The target, an acetolactate synthase sequence from Rhodobacterales: MVPVPSGQHVELTEVLLDDTPGETWARFRFVAPQIARDGGDISYETAIADMDALCRGLILPYLEEYDLDPRRIVISLSDRDVPFGAADPDATQFFEAYRPNAADCIWEEF

The starting minibinder, 69 residues long: DELKEFLREVKKLQGENPEEFEKKYDVEIDPSLINESFILGMKPERLPDGSLVLIVLTYSGNEFTIKPK

The predicted pose of the binder on its target:
Amino acid sequence: MVPVPSGQHVELTEVLLDDTPGETWARFRFVAPQIARDGGDISYETAIADMDALCRGLILPYLEEYDLDPRRIVISLSDRDVPFGAADPDATQFFEAYRPNAADCIWEEF
Amino acid sequence: DELKEFLREVKKLQGENPEEFEKKYDVEIDPSLINESFILGMKPERLPDGSLVLIVLTYSGNEFTIKPK
């Protein structure tokens, strides 16, 4: 369980280094059952705050520990485990992108 | 920033209520493909008539639009 401002349950399930865009993106994929449309109570705005916190509090330290220097961080929350590259119309997913900058994550349009 | 807010409004509705998303917006791709795996990015733009659209760039290199109905 990874601590986030909302207190929801968030679990990191996959870290991918993705060079397909022509630069390196580090994808941090989480399962967060409470964002589910059916029965969950986590709004998009709450999820954004949680993802901002994950970026600064978990992801930047992770990048430093493993000596990773991606151009972009992509964070996704899914209410269930959906394989990367798959589509699941029943799943709730929120995702945001950031540019790492020292001890900060700069939100980018994505 | 009106464009940034538009982007977030679309993402909020798409994530929270896909049925309402499909009622409110004309989407040129299968809505289930609007996910982190298929999307390289989304850019809000203002059309000459003052309306806002979202340009979706995909891994295939194609661009599609999401427009208010």

The site centres on target strands carrying R27, R29, F95 and E96. Around them lie Y44 and E45 on a helix, loops bearing P21 and F84, and the terminal stretch from W107 to F110.

Every structure and binding outcome here is computed, and none is measured. Each design is compared with the parent sequence, meaning the best so far. Replacements always name binder residues, and the residues they touch belong to the target.

What does R8F+K11R do? In the binder's first helix, R8 rests against Y44, I48 and W107, while K11 touches Y44, pairs with E96 and hydrogen-bonds to the F95 and F110 backbones. The score hardly moves, so the parent sequence stays. F8 trades W107 for E45, and R11 keeps all but the F110 bond, probably because arginine offers similar charge and reach.

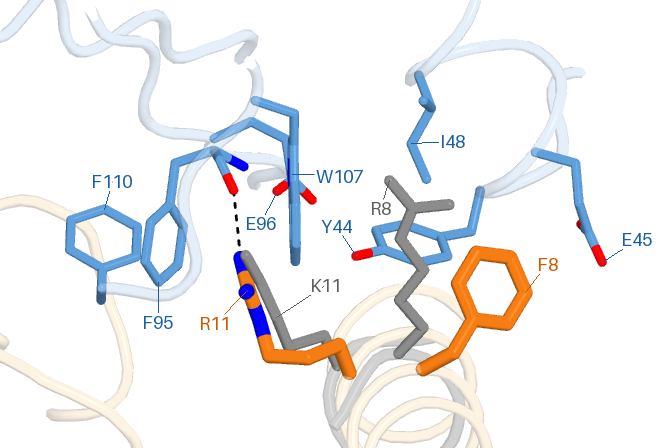
R8F+K11R near target Y44, E96 and W107, with old side chains gray, new ones orange and target residues blue. These views use one predicted model apiece and draw its polar contacts as dashes; the text follows the consensus of the predictions, so the two can differ.

How does E36K+M42L fare? Loop residue E36 forms salt bridges with R27 and R29 and hydrogen-bonds to S76; strand residue M42 contacts F95 and F110. The design is predicted to bind far worse. Both new residues touch only F95. Placing a positive charge beside two arginines is the likely problem, though losing F110 may contribute.

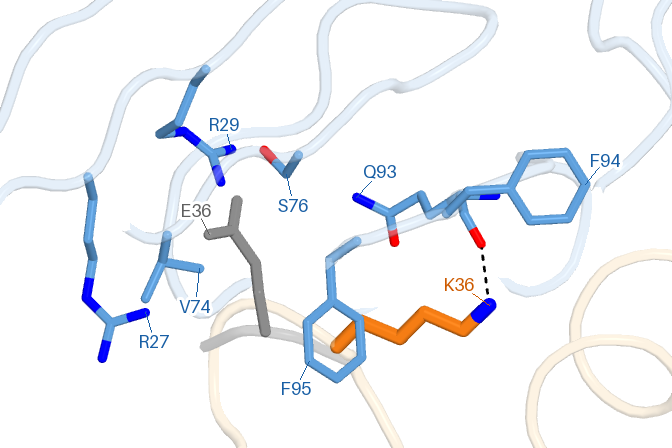
E36K with target R27, R29, S76 and F95.

Next is K12L+N35L: what happens when helical K12, which touches Y44 and pairs with E45, and loop residue N35, which grazes A86 and its neighbours, both become leucine? The modelled interface deteriorates. L35 settles against A87 and Q93, but L12 retains only Y44. The new packing probably cannot repay the lost salt bridge.

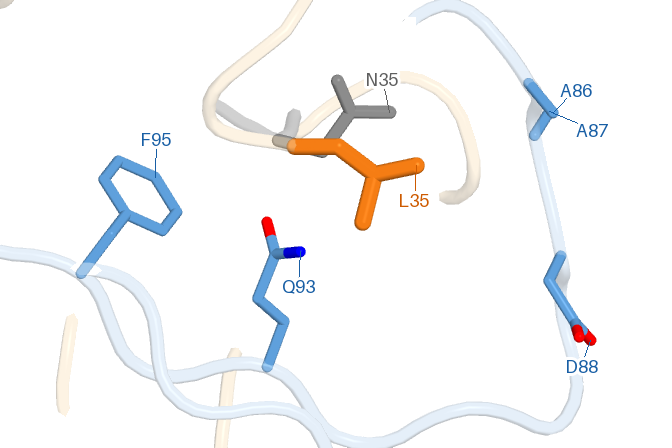
N35L with target A86, A87 and Q93.

What of E16Y+N17Y? E16 hydrogen-bonds to the Y44 backbone and lies against Y44 and F94, close to the like-charged E45; N17 only brushes R37. This design is inferior by the score. Y16 spreads over a wider patch, including I35, I42 and T92, while Y17 finds no steady partner. The lost Y44 backbone bond may matter, as may binder K11 slipping off Y44.

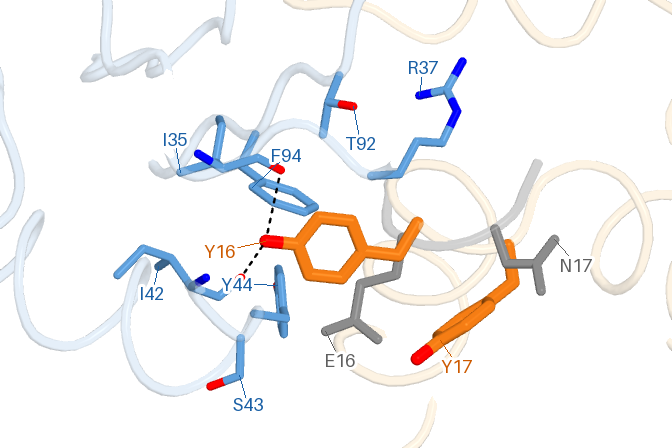
E16Y+N17Y with target I35, R37, I42, Y44 and F94.

Where does S37F+G41I lead? Loop residue S37 sits on F84 and G85, bonding to the G85 backbone, and strand residue G41 scarcely reaches F110. Predicted binding is worse. F37 keeps the packing without the bond, and I41 only skims R72. Binder E36 also loses its salt bridge to R27, suggesting that added bulk disturbs this loop.

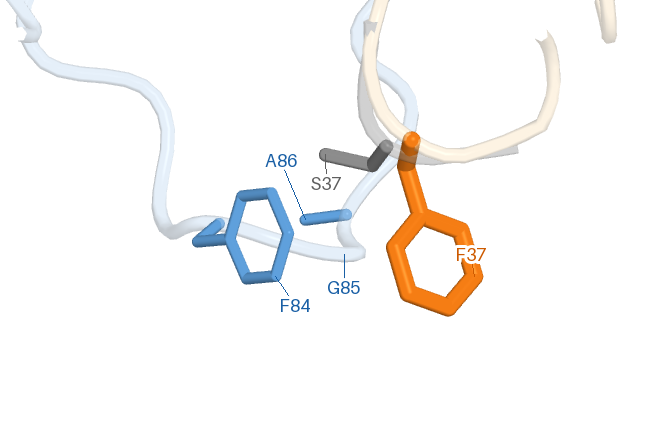
S37F with target F84, G85 and A86.

How does P18D+I39W compare? P18, in the second helix, leans on target R37, and loop residue I39 has slight contact with F110. The modelled interface deteriorates sharply. D18 gains a salt bridge to R37 and W39 reaches F95, but binder M42 loses F95 and binder E36 loses its R27 bridge. The tryptophan may crowd its neighbours, or the proline may have been shaping the helix.

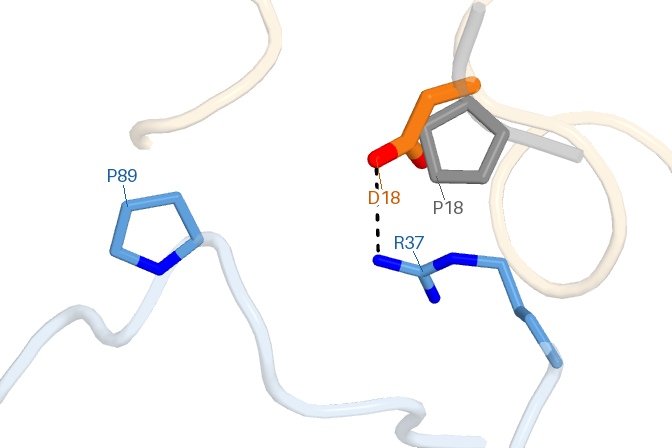
P18D with target R37 and P89.

What follows from E16Q+I39F, which alters the glutamate on Y44 and F94 and the isoleucine near F110? The design is predicted to bind worse. Q16 keeps the backbone bond but stops packing against Y44. F39 contacts F95 and F110, while binder M42 again loses F95. A ring at 39 may displace existing packing, and removing the charge near E45 brings no net benefit in this pair.

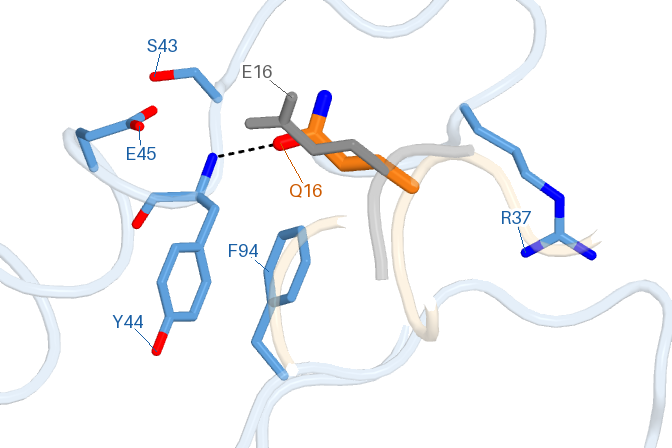
E16Q with target Y44, E45 and F94.

What is the effect of K11Q+Y59F? K11 holds E96 and two backbone groups; loop residue Y59 hydrogen-bonds to D18 and R27 and rests on T20 and P21. By the score, the result is inferior. Q11 engages only Y44, and F59 only T20. Losing the hydroxyl's bonds is a plausible cost, but it cannot be separated from the change at 11.

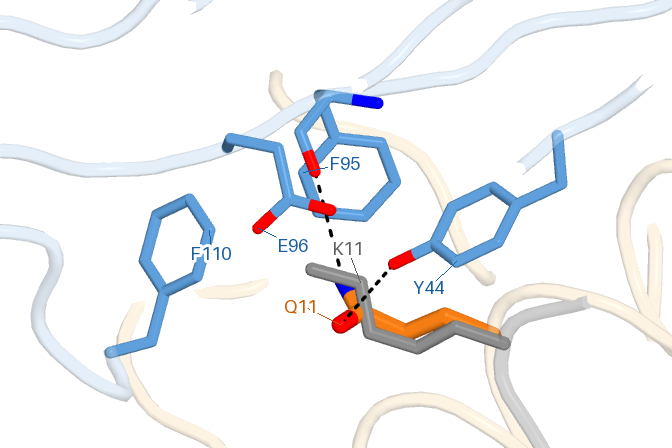
K11Q with target Y44, F95, E96 and F110.

And S37R+G41M, replacing the serine bonded to G85 and the glycine beside F110? The modelled interface deteriorates. The new arginine lies on F84 and G85 without a hydrogen bond, and M41 makes no lasting contact. Binder E36 loses its R27 bridge, as with S37F+G41I, so one or both positions probably need to stay small.

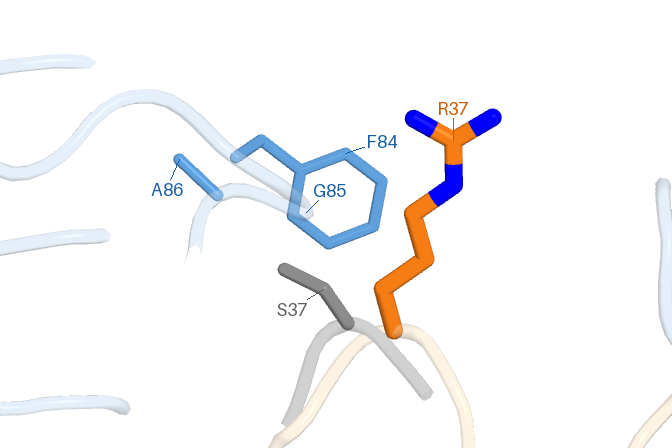
S37R with target F84, G85 and A86.

What comes of L7Y+Q14L? Both lie in the first helix, where L7 contacts W107 and E109 and Q14 has no steady partner. This design is predicted to bind better and becomes the parent sequence. Y7 keeps both contacts and adds a hydrogen bond to the F110 backbone, which binder K11 relinquishes. Binder M42 also gains a backbone bond with F110, and I39 packs against it. Tyrosine probably helps secure the target's tail, although L14, still out of contact, could act indirectly.

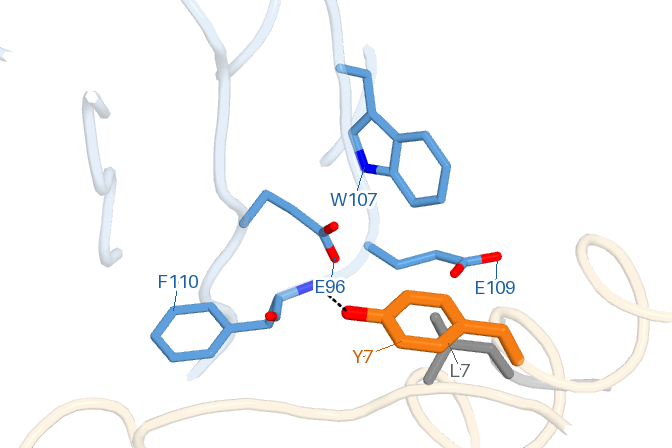
L7Y with target W107, E109 and F110.

What does K11M+L40N change? K11 now touches Y44 and F95, bonds to the F95 backbone and pairs with E96, while strand residue L40 contacts P21 and W25. Predicted binding is about the same, and the parent sequence is retained. M11 keeps the packing without the polar bonds, and N40 only grazes the target. This suggests that a long side chain at 11 can serve without a charge.

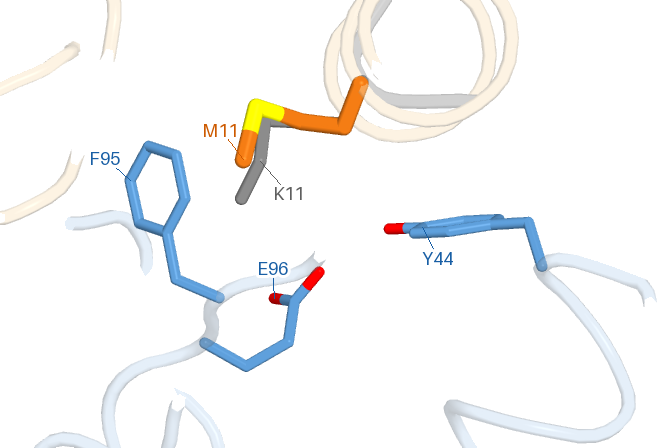
K11M with target Y44, F95 and E96.

How does F38I+P68E turn out? Loop residue F38 rests on G85, and P68, in the last strand, has no stable target contact. The design is superior by the score, so both replacements are carried forward. Neither new residue holds a contact. Binder I39 gains F95, while binder S37 lets go of G85. These contacts do not readily explain the gain.

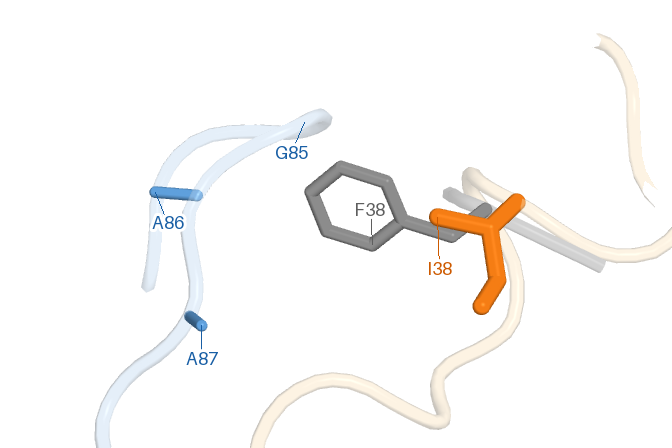
F38I with target G85, A86 and A87.

What happens with N35M+E36L? N35 now hydrogen-bonds to the A86 backbone, and E36 still bridges R27 and R29. Predicted binding is much worse, and the binder shifts position. M35 touches A87, L36 lies along Q93, F94 and F95, and binder I39 and M42 both leave F110. Together with E36K, this suggests that the arginine pair needs an acidic partner, which hydrophobic packing cannot replace.

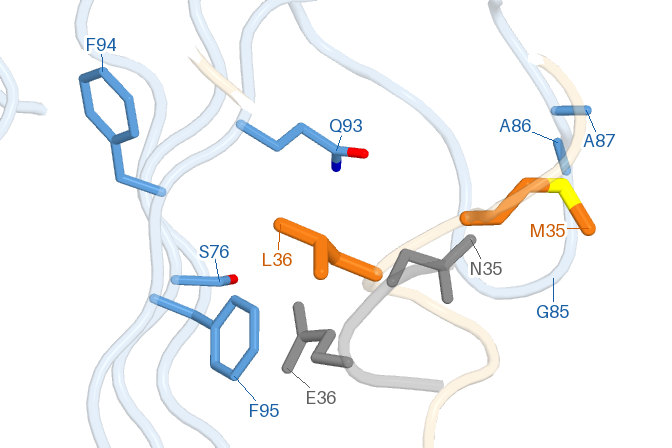
N35M+E36L with target S76, A86, A87, Q93 and F95.

What about Y7F+K12W, replacing the tyrosine that touches W107, E109 and F110 and the lysine that contacts Y44 and E45? The design is far inferior by the score. F7 keeps only E109, and W12 only Y44. Neither side chain can make its predecessor's polar link, so the missing F110 hydrogen bond and E45 salt bridge may both count.

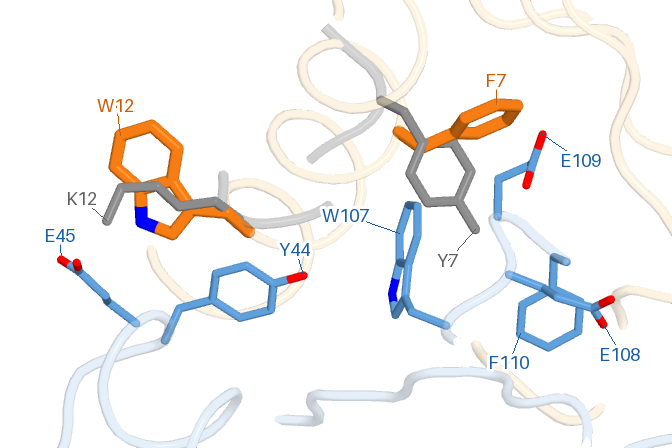
Y7F+K12W with target Y44, E45, W107, E109 and F110.

Where does E16I+L40D leave things? E16 still bonds to Y44 and packs against it and F94, while L40 touches P21. The modelled interface deteriorates badly. I16 retains only F94, D40 barely reaches P21 and W25, and binder K11 loses Y44. Since asparagine at 40 was tolerated alongside K11M, suspicion falls on the loosened hold on Y44 or the new charge at 40.

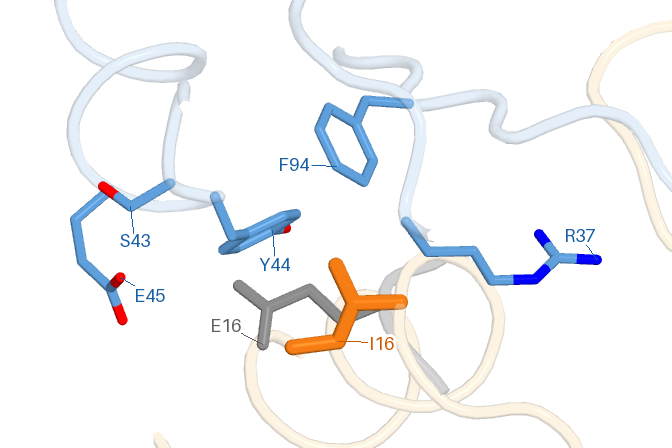
E16I with target Y44, E45 and F94.

What does E22K+Y59K bring? E22, in the second helix, has no steady target contact; Y59 bonds to D18 and R27 and lies on T20 and P21. The design is predicted to bind better and takes over as the parent sequence. K59 forms a salt bridge with D18 and a hydrogen bond with T20, despite the positive R27 nearby. Lysine plausibly suits this polar edge, which phenylalanine could not bond to. K22 makes no contact, but its charge may also contribute.

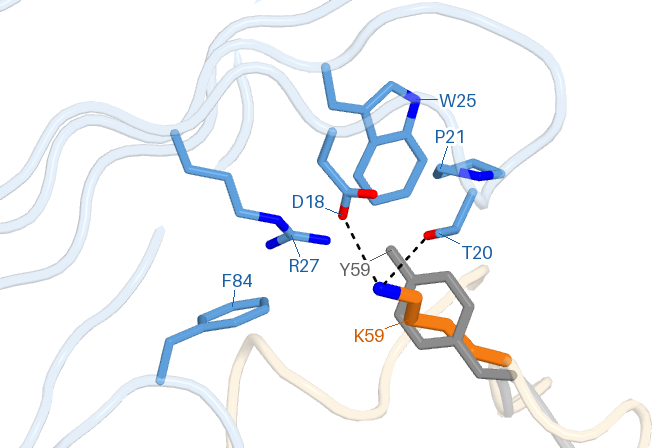
Y59K with target D18, T20, P21 and R27.

How does Y7S+S32D perform? Y7 spans W107, E109 and the F110 backbone, and loop residue S32 touches P89. Predicted binding is far worse. S7 hydrogen-bonds to E109 but loses W107 and F110, while D32 stays on P89. Serine is probably too short to do the tyrosine's job, though the added charge at 32 is not cleared.

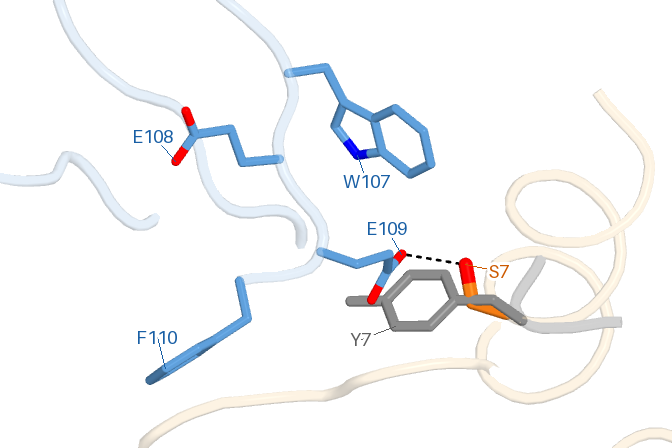
Y7S with target W107, E109 and F110.

The best design overall combines L7Y+Q14L, F38I+P68E and E22K+Y59K. It is far superior to the start by the score, and its interface is predicted with confidence.

Its sequence: DELKEFYREVKKLLGENPEEFKKKYDVEIDPSLINESIILGMKPERLPDGSLVLIVLTKSGNEFTIKEK

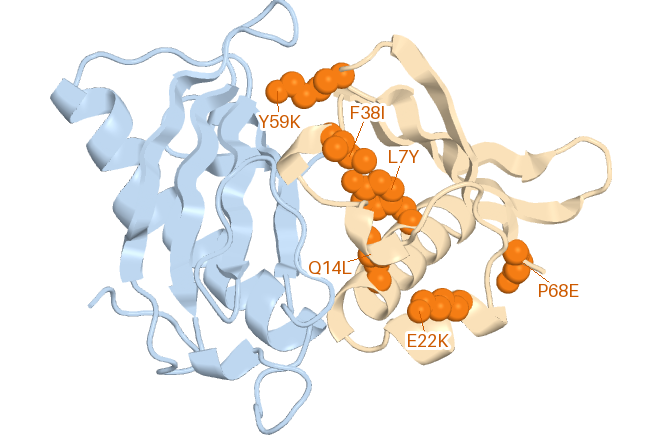
The final complex, with the target pale blue, the binder pale orange and side chains that differ from the start shown as orange spheres.

What does this target want from a binder? Replacements came in pairs, so individual preferences are inferences. The predictions favor an acid at binder position 36, facing target R27, R29 and S76. They favor tyrosine at 7, whose ring and hydroxyl can engage W107 and the F110 backbone, with I39 and M42 also covering F110. Around target Y44 and E45, they favor lysine at 12, glutamate at 16 and a long side chain at 11, where lysine, arginine and methionine all appear workable. At 59 they favor a side chain that can bond to target D18, with lysine in the best design.

The predictions argue against a positive or hydrophobic residue at 36, enlarging 37 and 41 together, aromatic rings at 39, and pairing an acid at 40 with a hydrophobic residue at 16. Extra packing seldom makes up for a lost, well-placed polar bond in these models.